Reshaping a nanobody against a RelE/ParE family toxin

The target is a RelE/ParE family toxin from a type II toxin-antitoxin system of the Terrabacteria group. The site is mostly helical, with a neighbouring strand and loop, and mixes acidic and aromatic side chains.

Target sequence: MPNFCVEFYETPQGTFPAEEFIDEQDSKMQAKLYRLIELLEIKGSELREPYSKALRDGIFELRAQQGGDRARVLYFFVVGRRVILTNGFIKKTPKTPLSEIETARRARDAFMQNEVK

Starting nanobody (VHH) sequence: EVQLVESGGGLVQPGGSLRLSCAASGFLFIYRGMSWVRQAPGKGLEWVSYIEPKTGTTNYADSVKGRFTISRDNSKNTLYLQMNSLRAEDTASYYCARHRLSGNSLDVWGQGTLVTVSS

Structure prediction before any mutation:
């Protein structure tokens, strides 16, 4: 049985950026991303490099590589053993772009506001 | 391109059987929950059955329990609906639909296949 529940963030506009990112990838990359999500369900906060890396401000990244592409899916933890996947992208630079981290942080803020309601 | 294509519909007498198929392409079928939904002529959509991606746990609408069986063959990317003991009220277009990864909503639909149960 998995220890954590992995969920996909829904924007106020009704889109699901991380799920859509996965659907956009070829089948080999999709398989790798789904396997990483399964590991995240099992390991949660214990998931380490090379599969995950802590970024900043409580934002983490899942890390996959396929065919020269480095895919990243950002996520954060919520009380109750929940993990929310926010956005995904193909990494073109050595460091994760600040714009992607900021997108994940804004998603967390919006998510937490809705949880209080 | 994510696609769902239903087949196997047709004309059948009351008490008969049909097996519907839904071929999935463009996504990893094994990771997605799947449903059958039907629409009788002039009526709204009625959820029929659901099958979970990993556990294979199935759920059925009361109107079809004991007569219909949902199943999936992940090696063929195919969803099935075995319909037995068909009744006139089962006449409908049957749609295959994919569930989102979060929540209960359906995000991809097939074009449907018509089942007519008539003497």
């Amino acid at each position: 049985m998995p220890n954590f529940c992995v969920e996909f963030y829904e924007t106020p506009q009704g889109t699901f950026p991380a799920e859509e990112f996965i659907d956009e990838q070829d089948s080999k990359m999709q398989a790798k991303l789904y396997r990483l999500i399964e590991l995240l369900e099992i390991k949660g906060s214990e998931l380490r490099e090379p599969y995950s890396k802590a970024l900043r401000d409580g934002i983490f990244e899942l890390r996959a590589q396929q065919g020269g592409d480095r895919a990243r899916v950002l996520y954060f933890f919520v009380v109750g053993r929940r993990v929310i996947l926010t956005n995904g992208f193909i990494k073109k630079t050595p460091k994760t772009p600040l714009s992607e981290i900021e997108t994940a942080r804004r998603a967390r803020d919006a998510f937490m506001q809705n949880e209080v309601k | 391109e994510v696609q769902l294509v239903e087949s196997g519909g047709g004309l059948v007498q009351p008490g008969g059987s049909l097996r519907l198929s839904c071929a999935a392409s463009g996504f990893l079928f094994i990771y997605r929950g799947m449903s059958w939904v039907r629409q009788a002529p002039g009526k709204g959509l009625e959820w029929v059955s659901y099958i979970e991606p990993k556990t294979g746990t199935t759920n059925y609408a009361d109107s079809v329990k004991g007569r219909f069986t949902i199943s999936r063959d992940n090696s063929k990317n195919t969803l099935y609906l075995q319909m037995n003991s068909l009744r006139a009220e089962d006449t409908a277009s049957y749609y295959c639909a994919r569930h989102r990864l979060s929540g209960n909503s359906l995000d991809v639909w097939g074009q449907g296949t018509l089942v007519t149960v008539s003497s």

All structures and outcomes here are computed, not measured. Numbering runs sequentially along each chain, not by an antibody scheme. Every swap is made in the binder, and each variant is compared with the parent, the best design so far.

At the start, binder Leu28 and Tyr31 in CDR1 rest on the target helix bearing Gln30, Ala31 and Tyr34. Binder Arg32 forms salt bridges with target Glu19 and Asp23, while Leu101 in CDR3 lies against target Phe8, Glu19 and Tyr34.

Does P53A/D107N compromise binding relative to the starting design? Prediction: No, it improves it, and this variant becomes the parent. In CDR3, Asn107 replaces a negative charge near target Glu19 and Asp23 with a hydrogen bond to Glu19, plausibly easing repulsion. Binder Arg98 gains a salt bridge to target Glu19, while binder Lys54 loses its bridge to target Glu38. Position 53 in CDR2 makes no lasting contact either way.

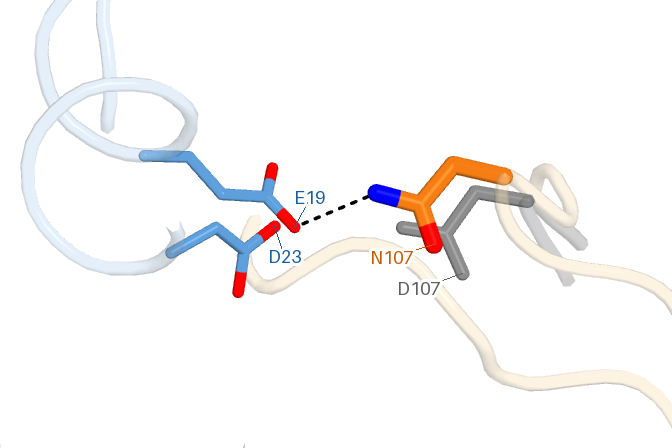
D107N near target Glu19 and Asp23, with the old side chain gray, the new one orange and target residues blue. Throughout, dashed lines are the polar contacts of just the one model drawn; the text follows the consensus of the predictions, so the two can differ.

Does L28T/Y31L favour or disfavour binding? Prediction: It strongly disfavours it. In the parent, Leu28 lies against target Gln30, Ala31 and Tyr34, and Tyr31 touches target Tyr34 and hydrogen-bonds to Glu38. The variant has no reliable placement, perhaps because smaller side chains cover this helix poorly.

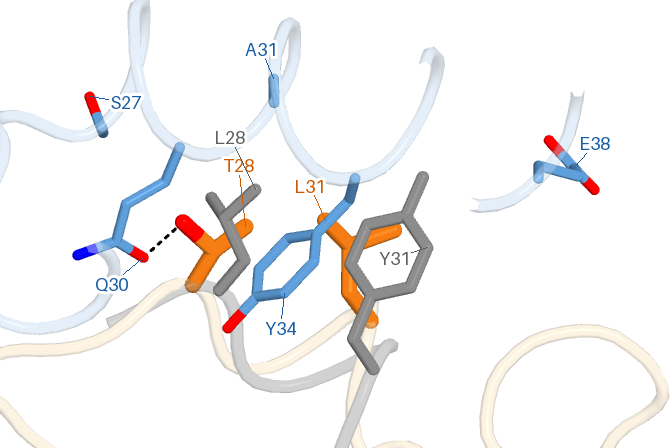
L28T/Y31L with target Gln30, Ala31, Tyr34 and Glu38.

Is L28Y/Y31S better, worse or the same as the parent? Prediction: Much worse. Again the binding mode is uncertain. Tyrosine may crowd the space Leu28 fills, while serine offers target Tyr34 no ring to lean on.

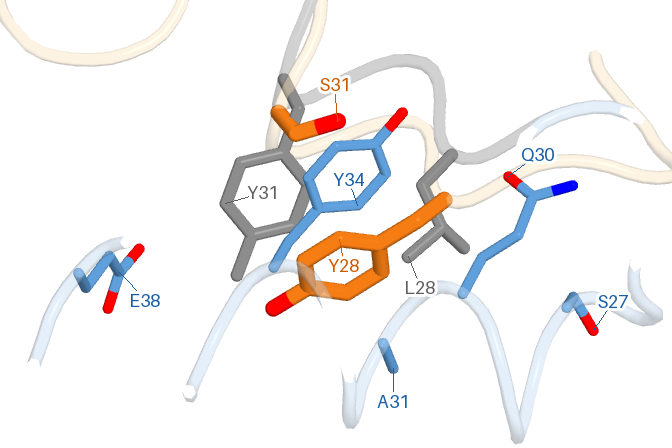
L28Y/Y31S with target Gln30, Ala31, Tyr34 and Glu38.

What's the verdict on N107D? Prediction: Unfavourable, with weaker binding. The hydrogen bond to target Glu19 gives way to a like charge, and binder Arg98 loses its bridge to that residue. This lone reversal supports a neutral side chain at 107 in this parent.

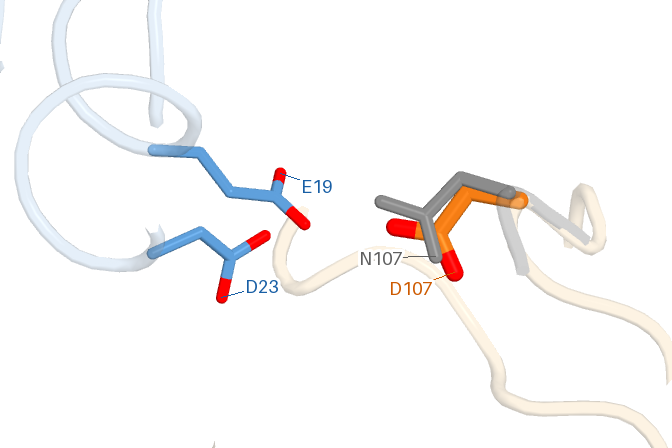
N107D beside target Glu19 and Asp23.

If the binder carried F27I, would binding get stronger? Prediction: No, it would weaken. Both side chains at this CDR1 position only graze target Asp23 and Gln30, so the contacts do not explain the loss.

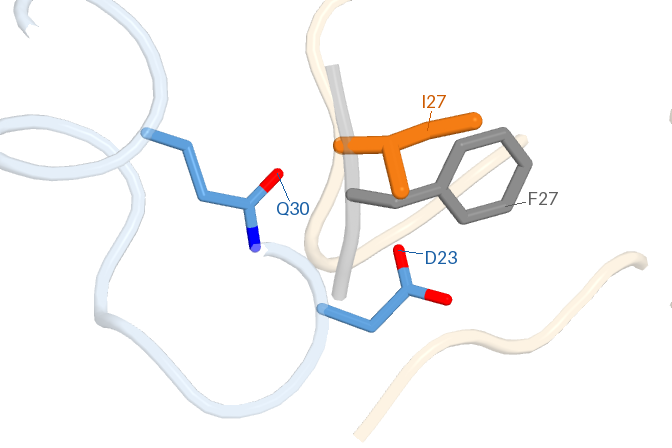
F27I beside target Asp23 and Gln30.

Does R100H compromise binding? Prediction: No, it's an improvement, and His100 is carried forward. This CDR3 position still lies against target Phe16 and Glu19, with a hydrogen bond to Glu19 replacing the salt bridge. A compact polar ring may fit here better than a long, flexible cation.

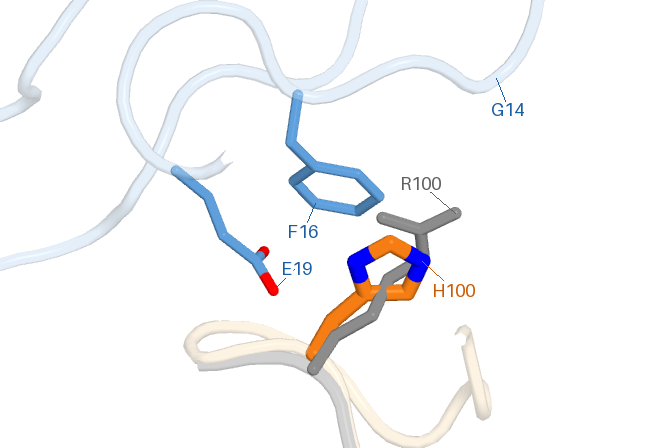
R100H with target Phe16 and Glu19.

Does R32K/L101K/S102I help or hinder binding? Prediction: It hinders it greatly. No dependable complex emerges. The swaps alter Arg32's bridging group, put a charge where Leu101 meets target aromatic rings, and remove the hydroxyl of Ser102, which hydrogen-bonds to the backbone of target Phe8. Any of these could be responsible.

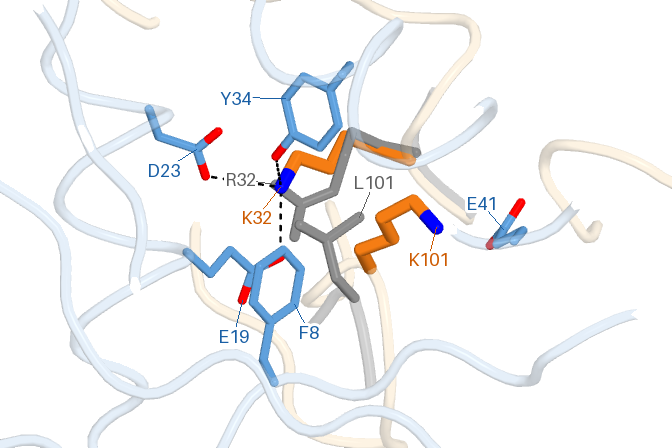
L101K and R32K with target Phe8, Glu19, Asp23 and Tyr34.

How does K54L/H100R compare with the parent? Prediction: It is much worse. Arg100 keeps contact with target Phe16 but loses histidine's packing and hydrogen bond with Glu19. Position 54 in CDR2 has no persistent contact before or after, though its swap may contribute.

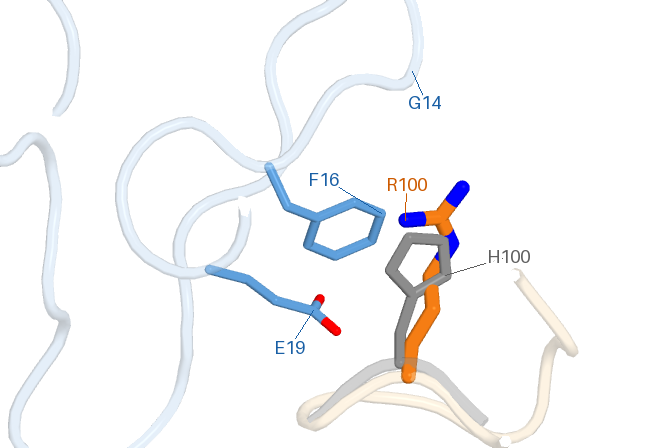
H100R with target Phe16 and Glu19.

What's the verdict on H100E/L101R? Prediction: Unfavourable, with far weaker binding. The binder cannot be placed with confidence. Glu100 would bring a like charge to target Glu19, where histidine forms a hydrogen bond, and Arg101 would put a charge into leucine's largely nonpolar seat.

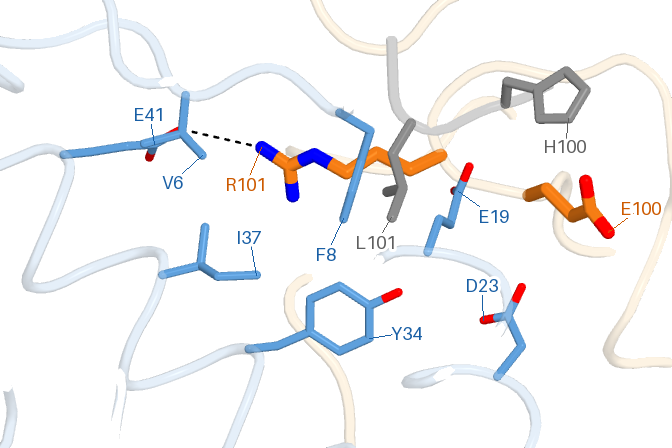
H100E/L101R with target Phe8, Glu19, Asp23 and Tyr34.

Would F29L/A53P/N107D strengthen binding? Prediction: Yes, and all three swaps pass into the new parent. Positions 29 and 53 make no lasting target contact, and Asp107 trades a hydrogen bond for like-charge proximity. Elsewhere, binder Gly26 gains a backbone hydrogen bond to target Gln30, and binder Arg32 and Lys54 settle against target Glu19 and Glu38, respectively, although Leu28 leaves target Tyr34. Since N107D alone hurts an earlier parent, the other swaps may compensate by reshaping CDR1 or CDR2.

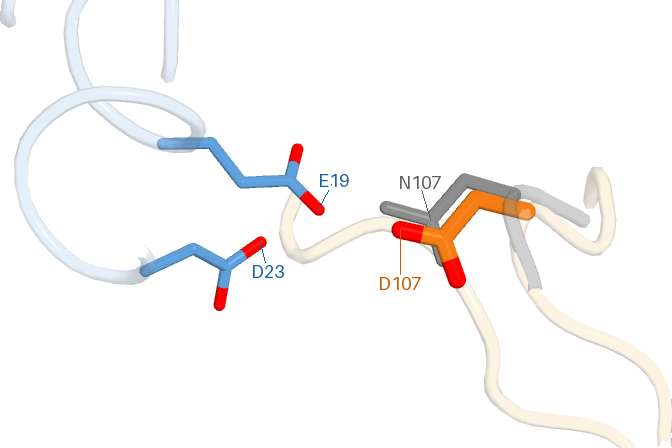
N107D near target Glu19 and Asp23.

Does F27Y/R32K compromise binding? Prediction: Yes, severely. The model finds no convincing arrangement. Phe27 only brushes the target, whereas Arg32 bridges target Glu19 and Asp23. Lysine may not span those acids as arginine's broad guanidinium does, but a cost from Tyr27 is also possible.

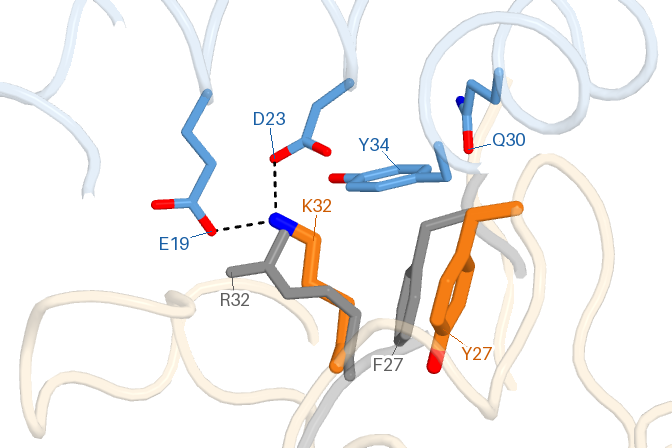
F27Y/R32K with target Glu19, Asp23, Gln30 and Tyr34.

Does L28I/Y31W/S102A favour or disfavour binding? Prediction: It strongly disfavours it. Ile28 keeps leucine's partners, and Trp31 reaches target Glu38 as well as Tyr34. Ala102, however, touches target Phe16 instead of Phe8, losing the backbone hydrogen bond, and binder Arg32 and Lys54 lose packing. These losses may outweigh the larger ring's reach.

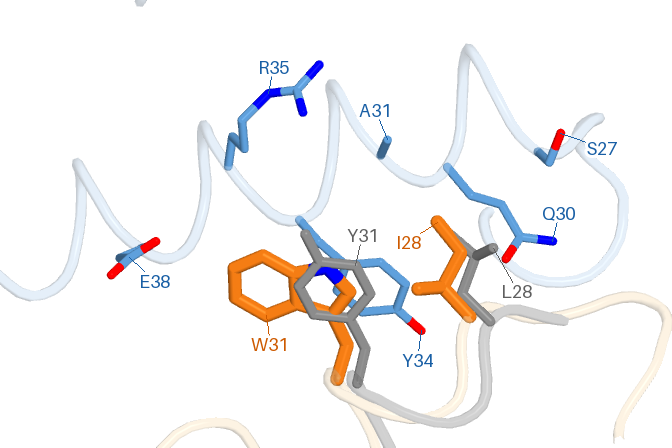
L28I and Y31W with target Gln30, Ala31, Tyr34 and Glu38.

Is L101F better, worse or the same as the parent? Prediction: Much worse. Phe101 still meets target Phe8 and Tyr34 but exchanges packing on Glu19 for a backbone hydrogen bond. Binder His100 also loses packing on target Glu19, as does Leu28 on target Gln30. Shape appears to matter here beyond hydrophobicity.

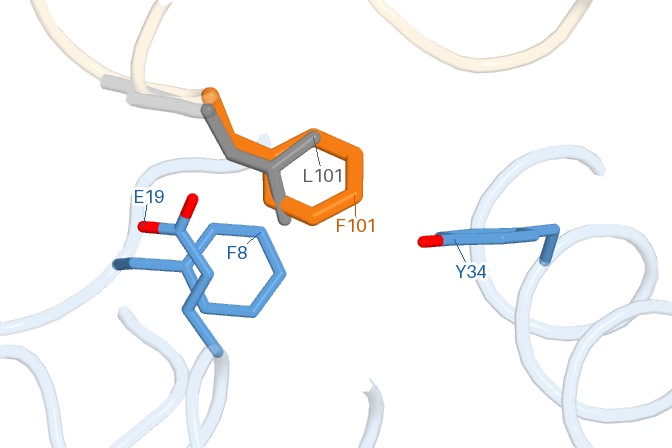
L101F among target Phe8, Glu19 and Tyr34.

What's the verdict on L28I/H100R/D107N? Prediction: Neutral, with binding about unchanged, so the parent stays. Ile28 adds contact with target Ser27, Arg100 forms a salt bridge to target Glu19 but no longer packs there, and Asn107 only skims that acid. Binder Lys54 loses a bridge to target Glu41. Gains and losses may cancel.

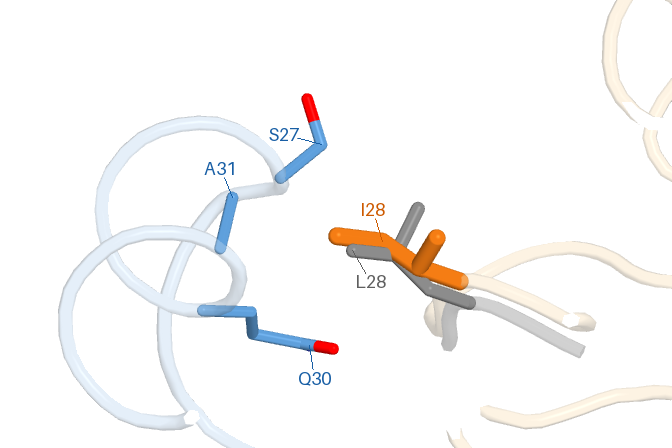
L28I with target Ser27, Gln30 and Ala31.

If the binder carried D107W, would binding get stronger? Prediction: No, it would weaken. Tryptophan removes the like charge and lies across target Glu19, Glu20 and Asp23, while binder Leu28 loses packing on target Gln30. Covering carboxylates with a bulky ring may cost them favourable contact with water.

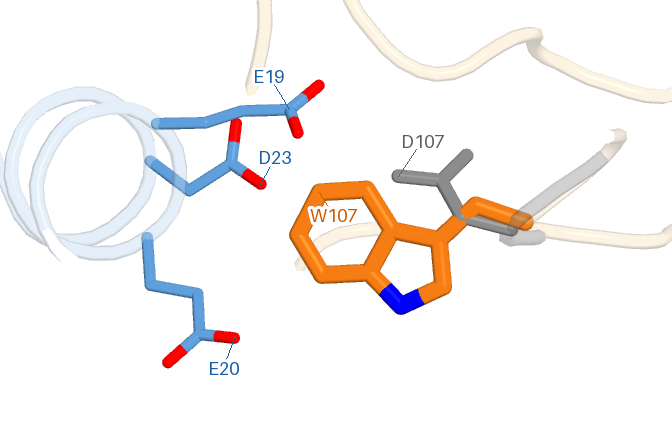
D107W with target Glu19, Glu20 and Asp23.

Does H99Q/L101I compromise binding? Prediction: Yes, greatly. The complex is left uncertain. Isoleucine branches nearer the backbone and may fit target Phe8 and Tyr34 less well than leucine. His99 has no stable target contact but could support CDR3's shape.

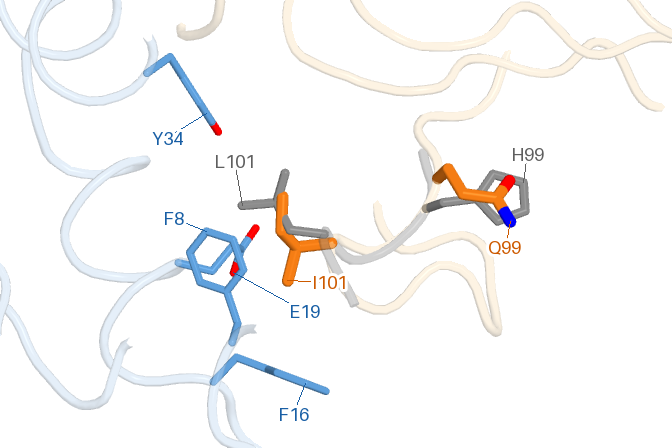
H99Q/L101I with target Phe8, Phe16, Glu19 and Tyr34.

Does H100R/L106I favour or disfavour binding? Prediction: It does neither, and the parent is kept. Arg100 stays on target Phe16, and its salt bridge to Glu19 may offset the lost hydrogen bond and packing. Position 106 in CDR3 has no regular target partner in either form.

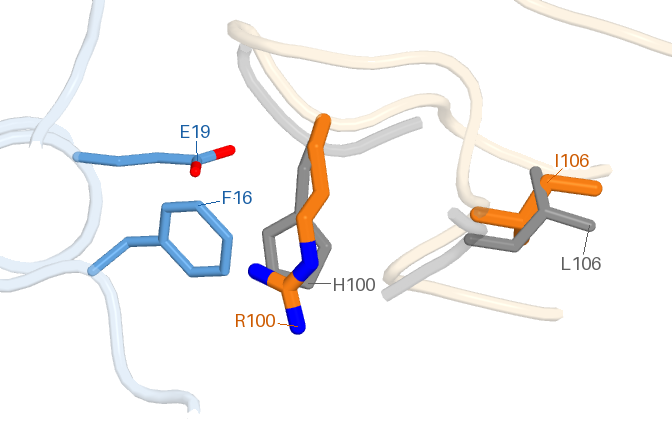
H100R/L106I with target Phe16 and Glu19.

Is R32D better, worse or the same as the parent? Prediction: Much worse. No trustworthy placement remains. An acid replaces the arginine that bridges target Glu19 and Asp23, probably turning attraction into repulsion.

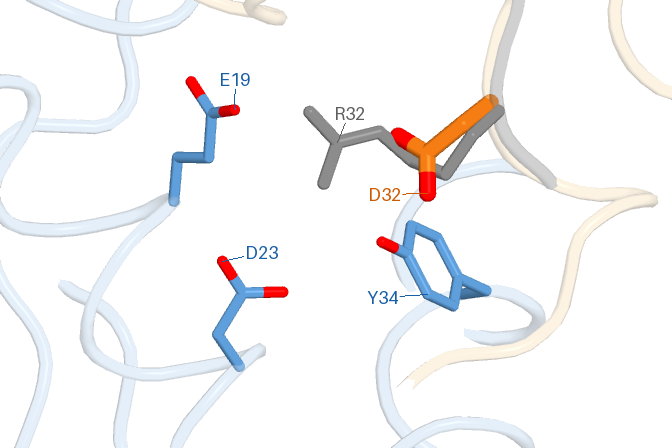
R32D, laid onto the parent's pose, with target Glu19, Asp23 and Tyr34.

What's the verdict on H99R/L101M/S102L? Prediction: Unfavourable, with far weaker binding. The binder finds no clear seat. Flexible methionine may not reproduce Leu101's fit, Leu102 has no hydroxyl for the backbone of target Phe8, and Arg99 could disturb the loop. Their effects cannot be separated.

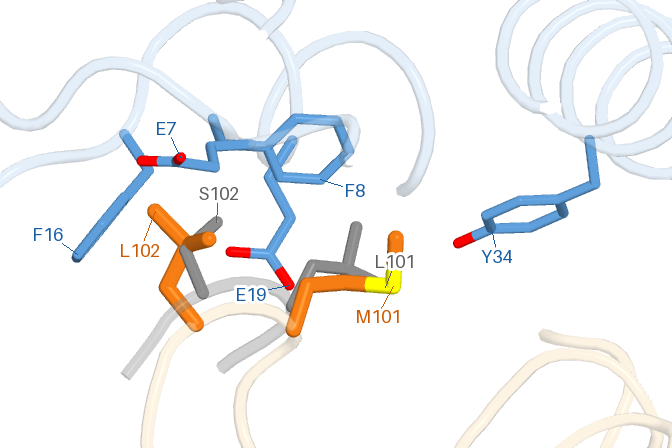
L101M and S102L with target Phe8, Phe16, Glu19 and Tyr34.

The best design overall comes from the F29L/A53P/N107D variant and is predicted to bind far better than the start. With positions 53 and 107 back to their original residues, its net change is F29L/R100H.

Final sequence: EVQLVESGGGLVQPGGSLRLSCAASGFLLIYRGMSWVRQAPGKGLEWVSYIEPKTGTTNYADSVKGRFTISRDNSKNTLYLQMNSLRAEDTASYYCARHHLSGNSLDVWGQGTLVTVSS

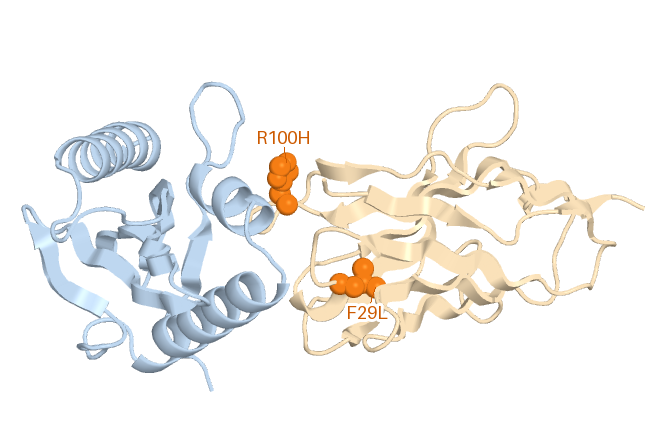
The final complex, with the target pale blue, the binder pale orange and side chains that differ from the start as orange spheres.

The predictions favour a binder that meets target Glu19 and Asp23 with positive charge, supplied by Arg32 and the unvaried Arg98, and fits Leu101 against target Phe8 and Tyr34. Binder His100 suits target Phe16 and Glu19, although arginine keeps pace in some combinations. Combined swaps suggest keeping an aliphatic residue at 28 and tyrosine at 31 against the target helix, and serine at 102 for the target strand's backbone. Phe27 is preferred to isoleucine, and Leu29 and Pro53 may help indirectly. Position 107 depends on context: asparagine beats aspartate in isolation, yet the best design carries aspartate. The predictions argue against an acid at 32, phenylalanine at 101 and tryptophan at 107, and every variant that replaces Arg32 or Leu101 is modelled as far worse.